# Side-chain changes in a nanobody against an Xre/MbcA/ParS-like antitoxin

The target is the antitoxin Xre/MbcA/ParS-like toxin-binding domain-containing protein from Pseudomonadota.

Target sequence: MATTGFLHQVISDEGFIAANTLAKVLHITQNDLAEVTGLSRDSVTKSARCKSRSTQARLRDTVEIINRVAEWSGGVGRAFAWFRSQPLPSFGDKTAEDLVKEGRAEAVKAYLARIADGGYA

Starting nanobody (VHH), numbered sequentially along the chain: EVQVVESGGGLVQPGGSLRLSCAASGFLGGIEVDYIAWYRQAPGNQHERVAIILTEGDISYPDSVKGRFTISRDNAKNTGYLQMNSLKSEDTAVYYCARYIEYRDSDELPSYWGQGTQVTVSS

The predicted pose of the binder on its target:
Amino acid sequence: MATTGFLHQVISDEGFIAANTLAKVLHITQNDLAEVTGLSRDSVTKSARCKSRSTQARLRDTVEIINRVAEWSGGVGRAFAWFRSQPLPSFGDKTAEDLVKEGRAEAVKAYLARIADGGYA
Amino acid sequence: EVQVVESGGGLVQPGGSLRLSCAASGFLGGIEVDYIAWYRQAPGNQHERVAIILTEGDISYPDSVKGRFTISRDNAKNTGYLQMNSLKSEDTAVYYCARYIEYRDSDELPSYWGQGTQVTVSS
């Protein structure tokens, strides 16, 4: 069996993030995915709604953050647990999930970039 | 109209290297999303995605090429690259570049494909 990276699994041949596939890879329901991303249930479950610009932007942010964390956490499952549960002191103990839902995904990405550079060593 | 052109294919010996290029032109304005993916297809086989790079630089490879292939991009030139090292006979295929591009004020992420470039690895 070919071991395919997280992005390969969740990005369709058409270039969209497939919400049903993402939920499957994360071992959650589509309803759970809607909660995690702050999207409506319809935005996640209905194909046309899932492909909208705003829905895809939220899914992209979520996937990118999880993917970056997976590189050093040892896997997507651990990265997802981090995403949902790790308080980030630089953000008043909010989680990455909280920040993405608030529209602050770029702040999380910047934080992860600083960690990757070893900026606080 | 967006156009995608692959180049850099050719004949190489096993263990050799090639660098493929994927130039894109014809954009209508500011690009918000520009994923670049490389696919390959050998005779009798299905298409296989061998690399993808997202706009923000996140990258993925299947195990078949991980460690040997490197995807990169040059945003100033609107060009993607696939560096292929340690080439094997099973890497022989037509290689295609797919670009997934969303413009500012666009609400779609259409795909654009090149015509392909042949890579042949033989003794």

All structures and outcomes below are predictions from a structural model, plausible but untested by experiment.

## Round 1: L54→P/S60→M

With L54→P/S60→M in CDR2, the nanobody is predicted to bind far more weakly. In the starting design, L54 rests against target L7, I11 and E64, while S60 touches target L7 and hydrogen-bonds to H8. The variant cannot be placed reliably. Proline may distort the backbone and methionine lacks serine's hydroxyl, so either could be responsible.

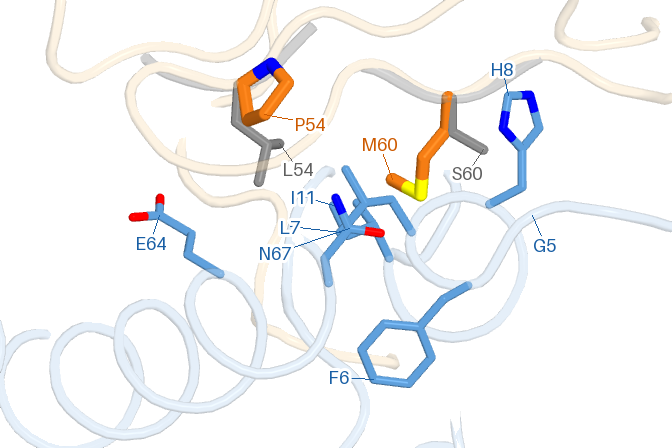
L54→P/S60→M overlaid on the earlier pose near target L7, H8, I11 and E64, with old side chains gray, new ones orange and target residues blue. In every panel, a dashed line is a polar contact in that particular model; some don't hold up in repeat predictions, and the text doesn't count them.

## Round 2: D58→L

The CDR2 change D58→L is computed to be strongly unfavorable. Aspartate forms a salt bridge with target R68, despite lying near the negative E64. Leucine instead leans on target L7 and E64, and the nanobody shifts, losing the backbone hydrogen bond from its R49 to target H8 and some packing by its I52 and L54. The salt bridge may help hold CDR2 in register.

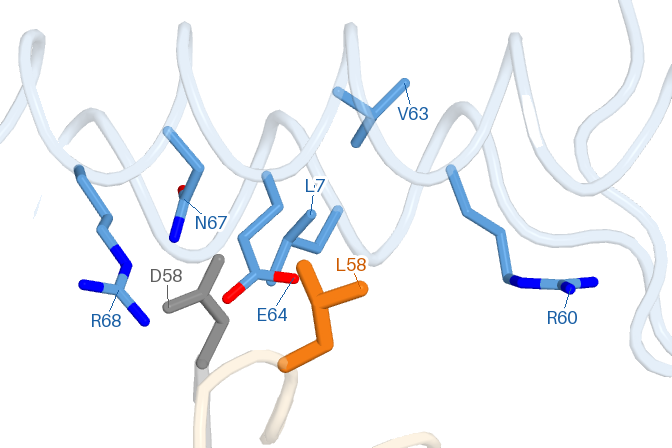
D58→L beside target L7, E64 and R68.

## Round 3: Y100→T

Making Y100→T in CDR3 is expected to give a much weaker binder. The tyrosine lies along target loop residues D13, E14 and G15 and hydrogen-bonds to the D13 backbone. With threonine, the binding geometry becomes uncertain. It keeps a hydroxyl but is probably too short to reach or cover this loop.

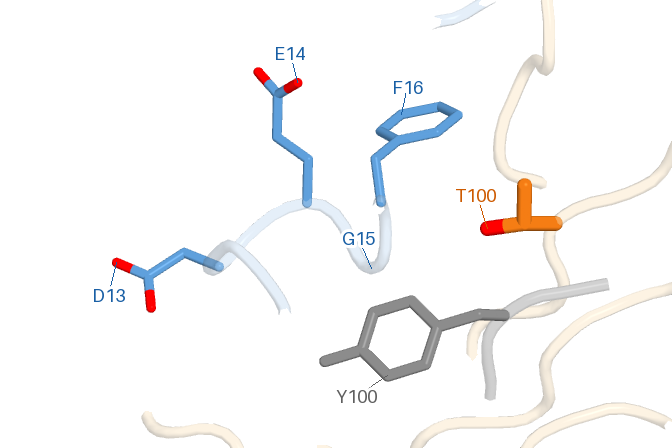
Y100→T at target D13, E14, G15 and F16.

## Round 4: Y35→W

Y35→W, in CDR1, is computed to be roughly neutral, and the starting design remains the parent sequence. Tryptophan keeps tyrosine's packing against target I11 and R60 and adds G15. Elsewhere, binder R49 gains contact with target I11, while binder L54 and S60 lose some packing. The larger ring seems to fit without a net benefit.

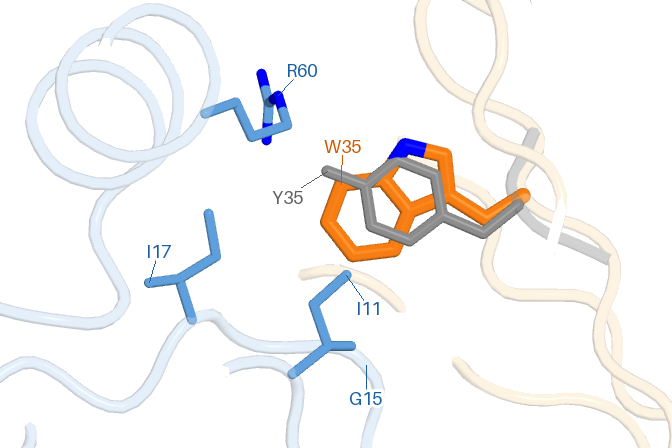
Y35→W among target I11, G15, I17 and R60.

## Round 5: L54→I/E56→A

The CDR2 pair L54→I/E56→A is predicted to bind much more weakly. It alters the leucine that meets target L7, I11 and E64 and trims a glutamate that also touches E64. No dependable arrangement emerges for the variant. Isoleucine branches closer to the backbone and may fit poorly, but its effect cannot be separated from alanine's.

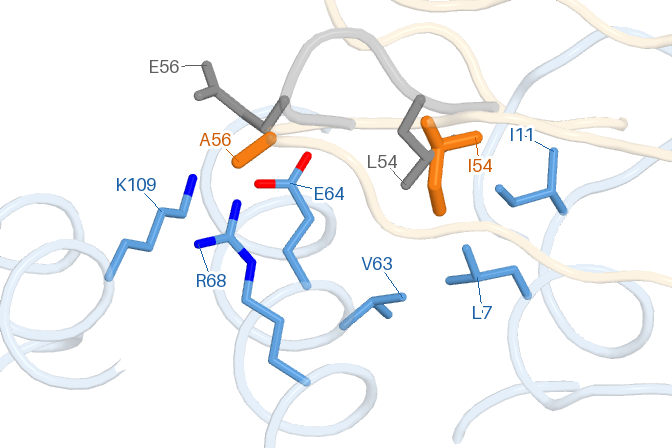
L54→I/E56→A overlaid on the earlier pose, with target L7, I11, E64 and R68.

## Round 6: E102→Q

E102→Q in CDR3 is computed to be favorable, and this variant becomes the parent sequence. Glutamate forms salt bridges with target R53 and R60, whereas glutamine only grazes them and K51. Meanwhile, binder E32 gains packing against target R53 and binder D107 hydrogen-bonds to its backbone, although binder S60 loses packing on target H8.

Giving up salt bridges need not hurt, since charged groups pay a price for shedding water. A neutral amide may also let its neighbors settle better around target R53.

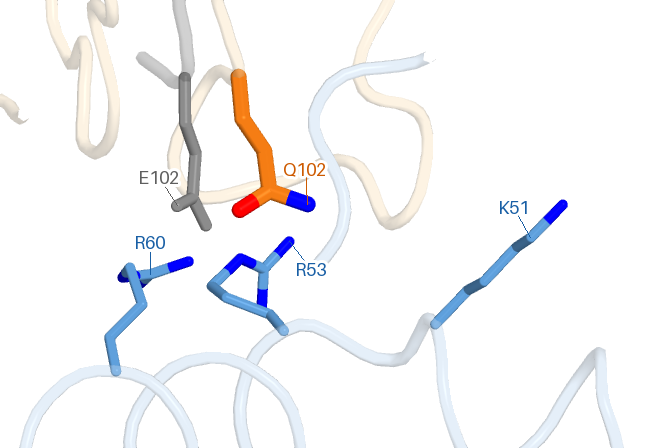
E102→Q facing target K51, R53 and R60.

## Round 7: L54→Y

A nanobody carrying L54→Y is expected to be a far weaker binder than the new parent sequence. Leucine sits against the hydrophobic target residues L7 and I11, and with tyrosine the model finds no convincing placement. This change is made alone, so position 54 itself is sensitive, perhaps because the patch cannot accommodate a large ring with a polar tip.

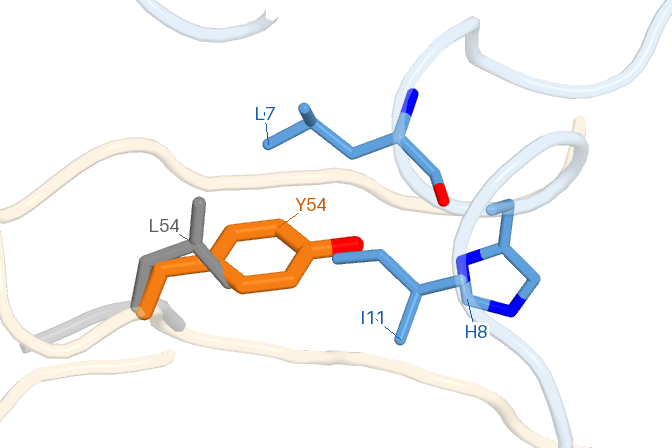
L54→Y overlaid on the earlier pose beside target L7, H8 and I11.

## Round 8: Y61→F/L109→V

Together, Y61→F/L109→V are computed to be unfavorable. In CDR2, the backbone hydrogen bond from Y61 to target G5 gives way to glancing contact. In CDR3, L109 covers target G15 and F16, but the shorter valine reaches only F16. New interactions from binder Y39 to target D13 and binder E56 to target R68 come with packing losses elsewhere. This round alone cannot assign the cost to either change.

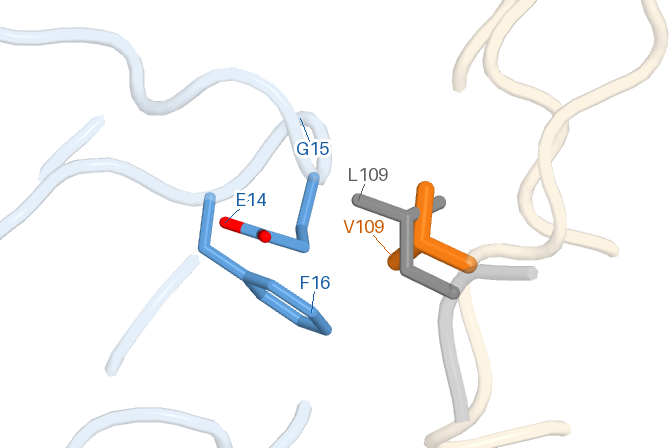
L109→V next to target E14, G15 and F16.

## Round 9: E56→S/I59→A

With E56→S/I59→A in CDR2, the nanobody is predicted to bind more tightly, and both changes join the parent sequence. Glutamate 56 sits near the like charges of target E64 and E106, whereas serine hydrogen-bonds to E64. Position 59 only skims target L7 and N67, before and after. Binder Y39 also gains a hydrogen bond to target D13, and binder S60 regains packing on target H8. Relief of repulsion is a plausible explanation, though alanine may contribute.

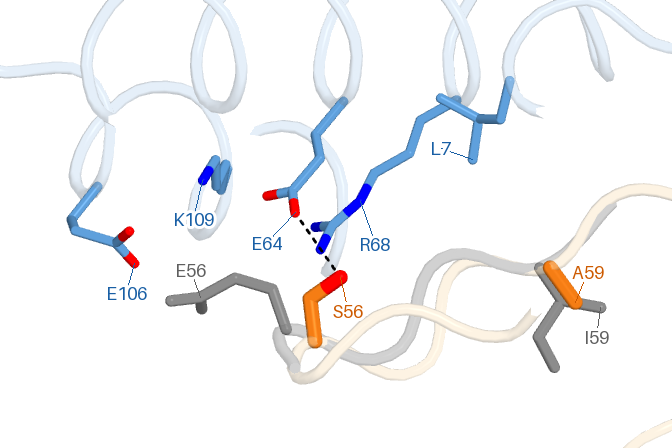
E56→S/I59→A with target L7, E64, R68 and E106.

## Round 10: L54→M/D58→K

L54→M/D58→K is computed to be highly unfavorable. The variant has no trustworthy bound structure, so the old contacts are the only guide. Lysine puts a positive charge where aspartate pairs with target R68, and flexible methionine replaces the leucine against target L7 and I11. Either could unsettle CDR2.

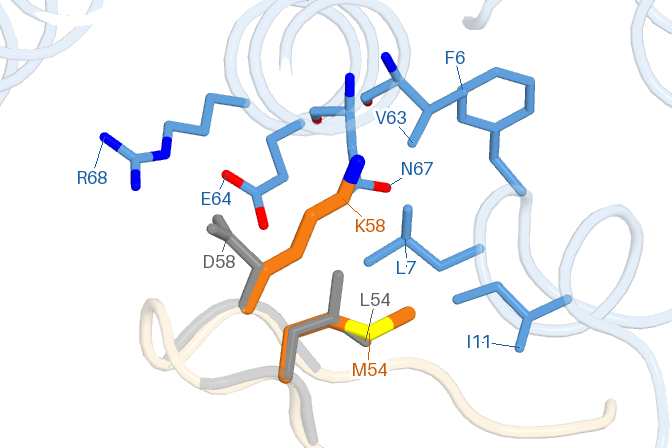
L54→M/D58→K overlaid on the earlier pose near target L7, I11, E64 and R68.

## Round 11: Y61→T/D107→Y

A much weaker binder is expected from Y61→T/D107→Y. Threonine 61 preserves the backbone hydrogen bond to target G5. In CDR3, D107 touches target S52 and hydrogen-bonds to the R53 backbone, but tyrosine merely brushes R53, and binder Q102 loses its packing there too. The visible losses point toward position 107, although a cost from removing the ring at 61 remains possible.

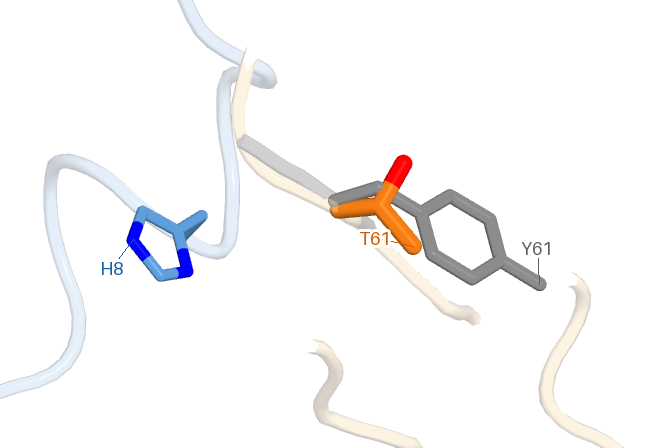
Y61→T near target H8.

## Round 12: Y100→T/D107→K

The CDR3 variant Y100→T/D107→K is predicted to bind far more weakly, and its position on the target is unresolved. Both original residues hydrogen-bond to the target backbone, at D13 and R53 respectively. Y100→T is very costly alone in round 3 and may suffice here, so little can be concluded about the lysine.

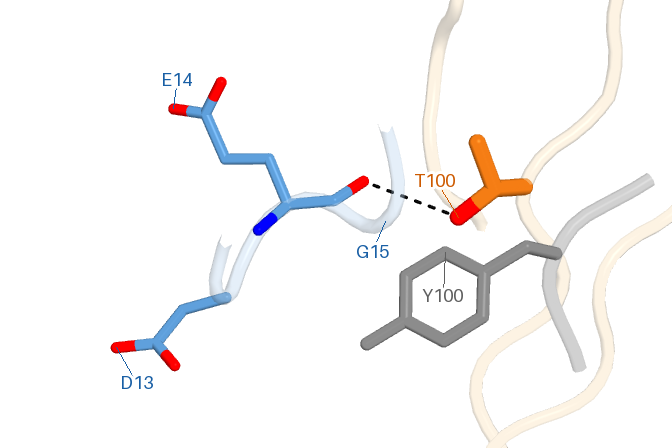
Y100→T beside target D13, E14 and G15.

## Round 13: S56→N/Y100→M

Combining S56→N/Y100→M is computed to be strongly unfavorable. The parent sequence uses these positions to hydrogen-bond with target E64 and the D13 backbone, while the variant's contacts are too uncertain to read. Methionine is longer than the threonine tried earlier but offers neither ring nor hydroxyl. That fits a need for tyrosine at 100, without clearing the asparagine.

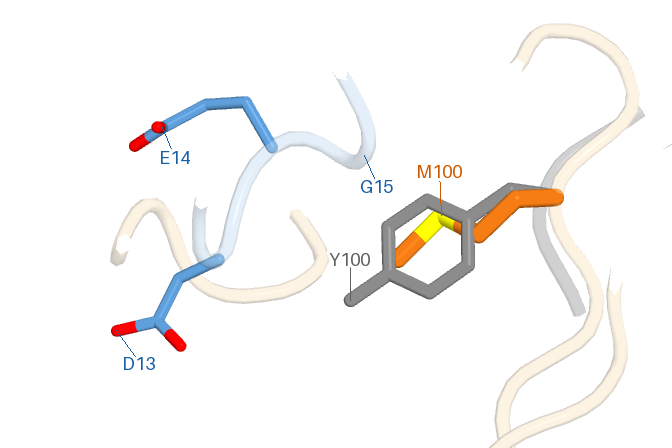
Y100→M overlaid on the earlier pose at target D13, E14 and G15.

## Round 14: Y35→A/L54→N

Y35→A/L54→N is expected to produce a far weaker binder. Alanine removes the CDR1 ring that lies against target R60, and asparagine brings a polar amide to the position facing target L7 and I11. The model settles on no clear complex. Lost packing at either site is a reasonable explanation.

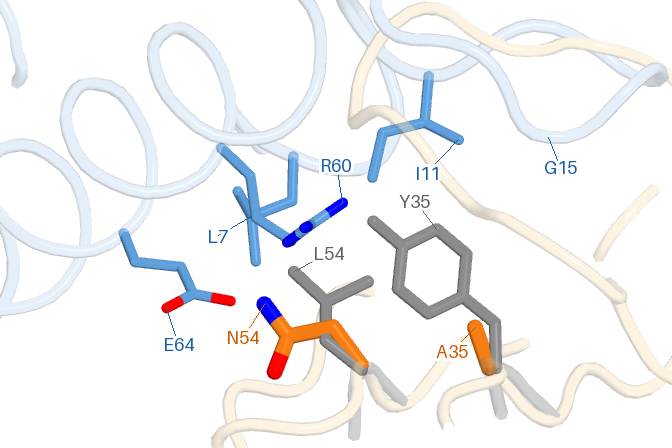
Y35→A/L54→N overlaid on the earlier pose, with target L7, I11, R60 and E64.

## Round 15: Q102→K/S106→E

After Q102→K/S106→E in CDR3, the nanobody is predicted to bind much more weakly. Glutamine 102 rests against target R53, whereas lysine brings a like charge close to it. Binder position 106 hardly meets R53 in either form. Binder D107 also loses contact with target S52, while binder Y35 gains contact with target G15. Repulsion at 102 is the likeliest cause, though it is not tested alone.

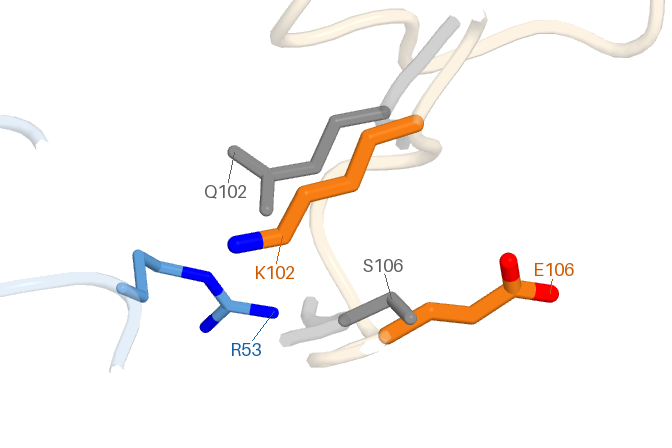
Q102→K/S106→E around target R53.

## Round 16: S56→F/P110→R

S56→F/P110→R is expected to give a stronger binder, and the pair is carried into the parent sequence. Phenylalanine gives up serine's hydrogen bond to target E64 and only brushes R68. Position 110, in CDR3, has no consistent target contact before or after. Binder E32 gains a salt bridge to target R60, which may reflect an indirect loop adjustment, but the changed residues' own contacts do not explain the gain.

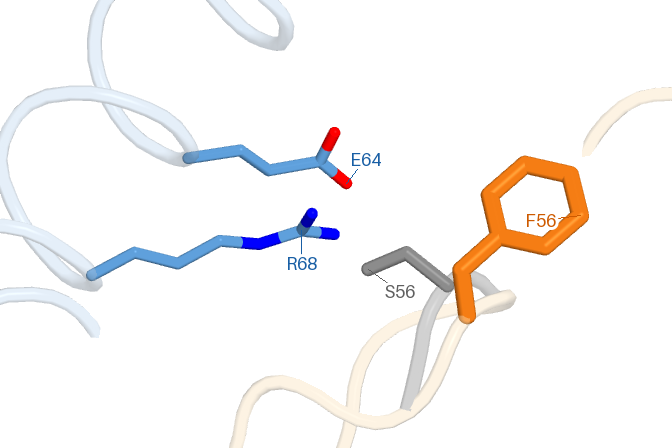
S56→F near target E64 and R68.

## Round 17: L109→V

On its own, L109→V is computed to be unfavorable, so leucine stays. As in round 8, valine keeps contact with target F16 but loses G15, and a new salt bridge from binder R49 to target D13 does not compensate. Leucine's extra reach appears useful, and its loss could also account for the earlier result.

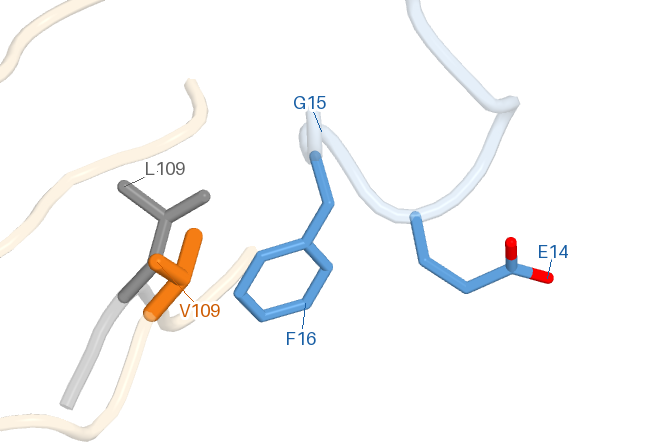
L109→V against target E14, G15 and F16.

## What this target wants from a binder

The best design comes from round 16. It differs from the start by E56→F/I59→A/E102→Q/P110→R and is predicted to bind far more tightly, with a confidently modelled interface.

Final sequence: EVQVVESGGGLVQPGGSLRLSCAASGFLGGIEVDYIAWYRQAPGNQHERVAIILTFGDASYPDSVKGRFTISRDNAKNTGYLQMNSLKSEDTAVYYCARYIQYRDSDELRSYWGQGTQVTVSS

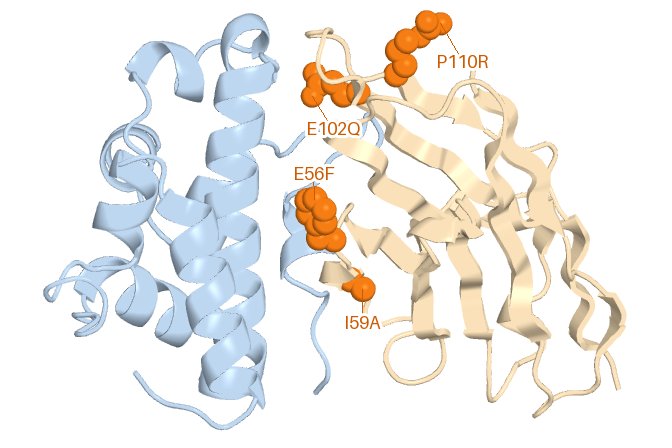
The whole final complex, with the target pale blue, the binder pale orange and the side chains that differ from the start as orange spheres.

The predictions favor close coverage of the target's N-terminal region. Binder L54 supplies a medium-sized hydrophobic side chain for target L7 and I11. Along target D13 to F16, the preferred binder residues are tyrosine at 100, with its ring and hydrogen bond, and leucine at 109. At binder position 35, either tyrosine or tryptophan serves. Binder R49, S60, Y61, D63 and K66 hydrogen-bond to the target backbone between T3 and S12, and binder Y39 bonds to target D13, though none is tested alone.

Charge preferences are local. The predictions favor keeping binder D58 opposite target R68, and neutral glutamine at binder position 102, with binder E32 pairing with target R53 and R60. The better designs are also uncharged at binder position 56, near target E64 and E106, although that evidence comes from paired changes.

The clearest changes to avoid in the binder are tyrosine at 54, leucine at 58, threonine at 100 and valine at 109. Paired changes also caution against the other replacements tried at 54, lysine facing the target's arginines, and giving up D107.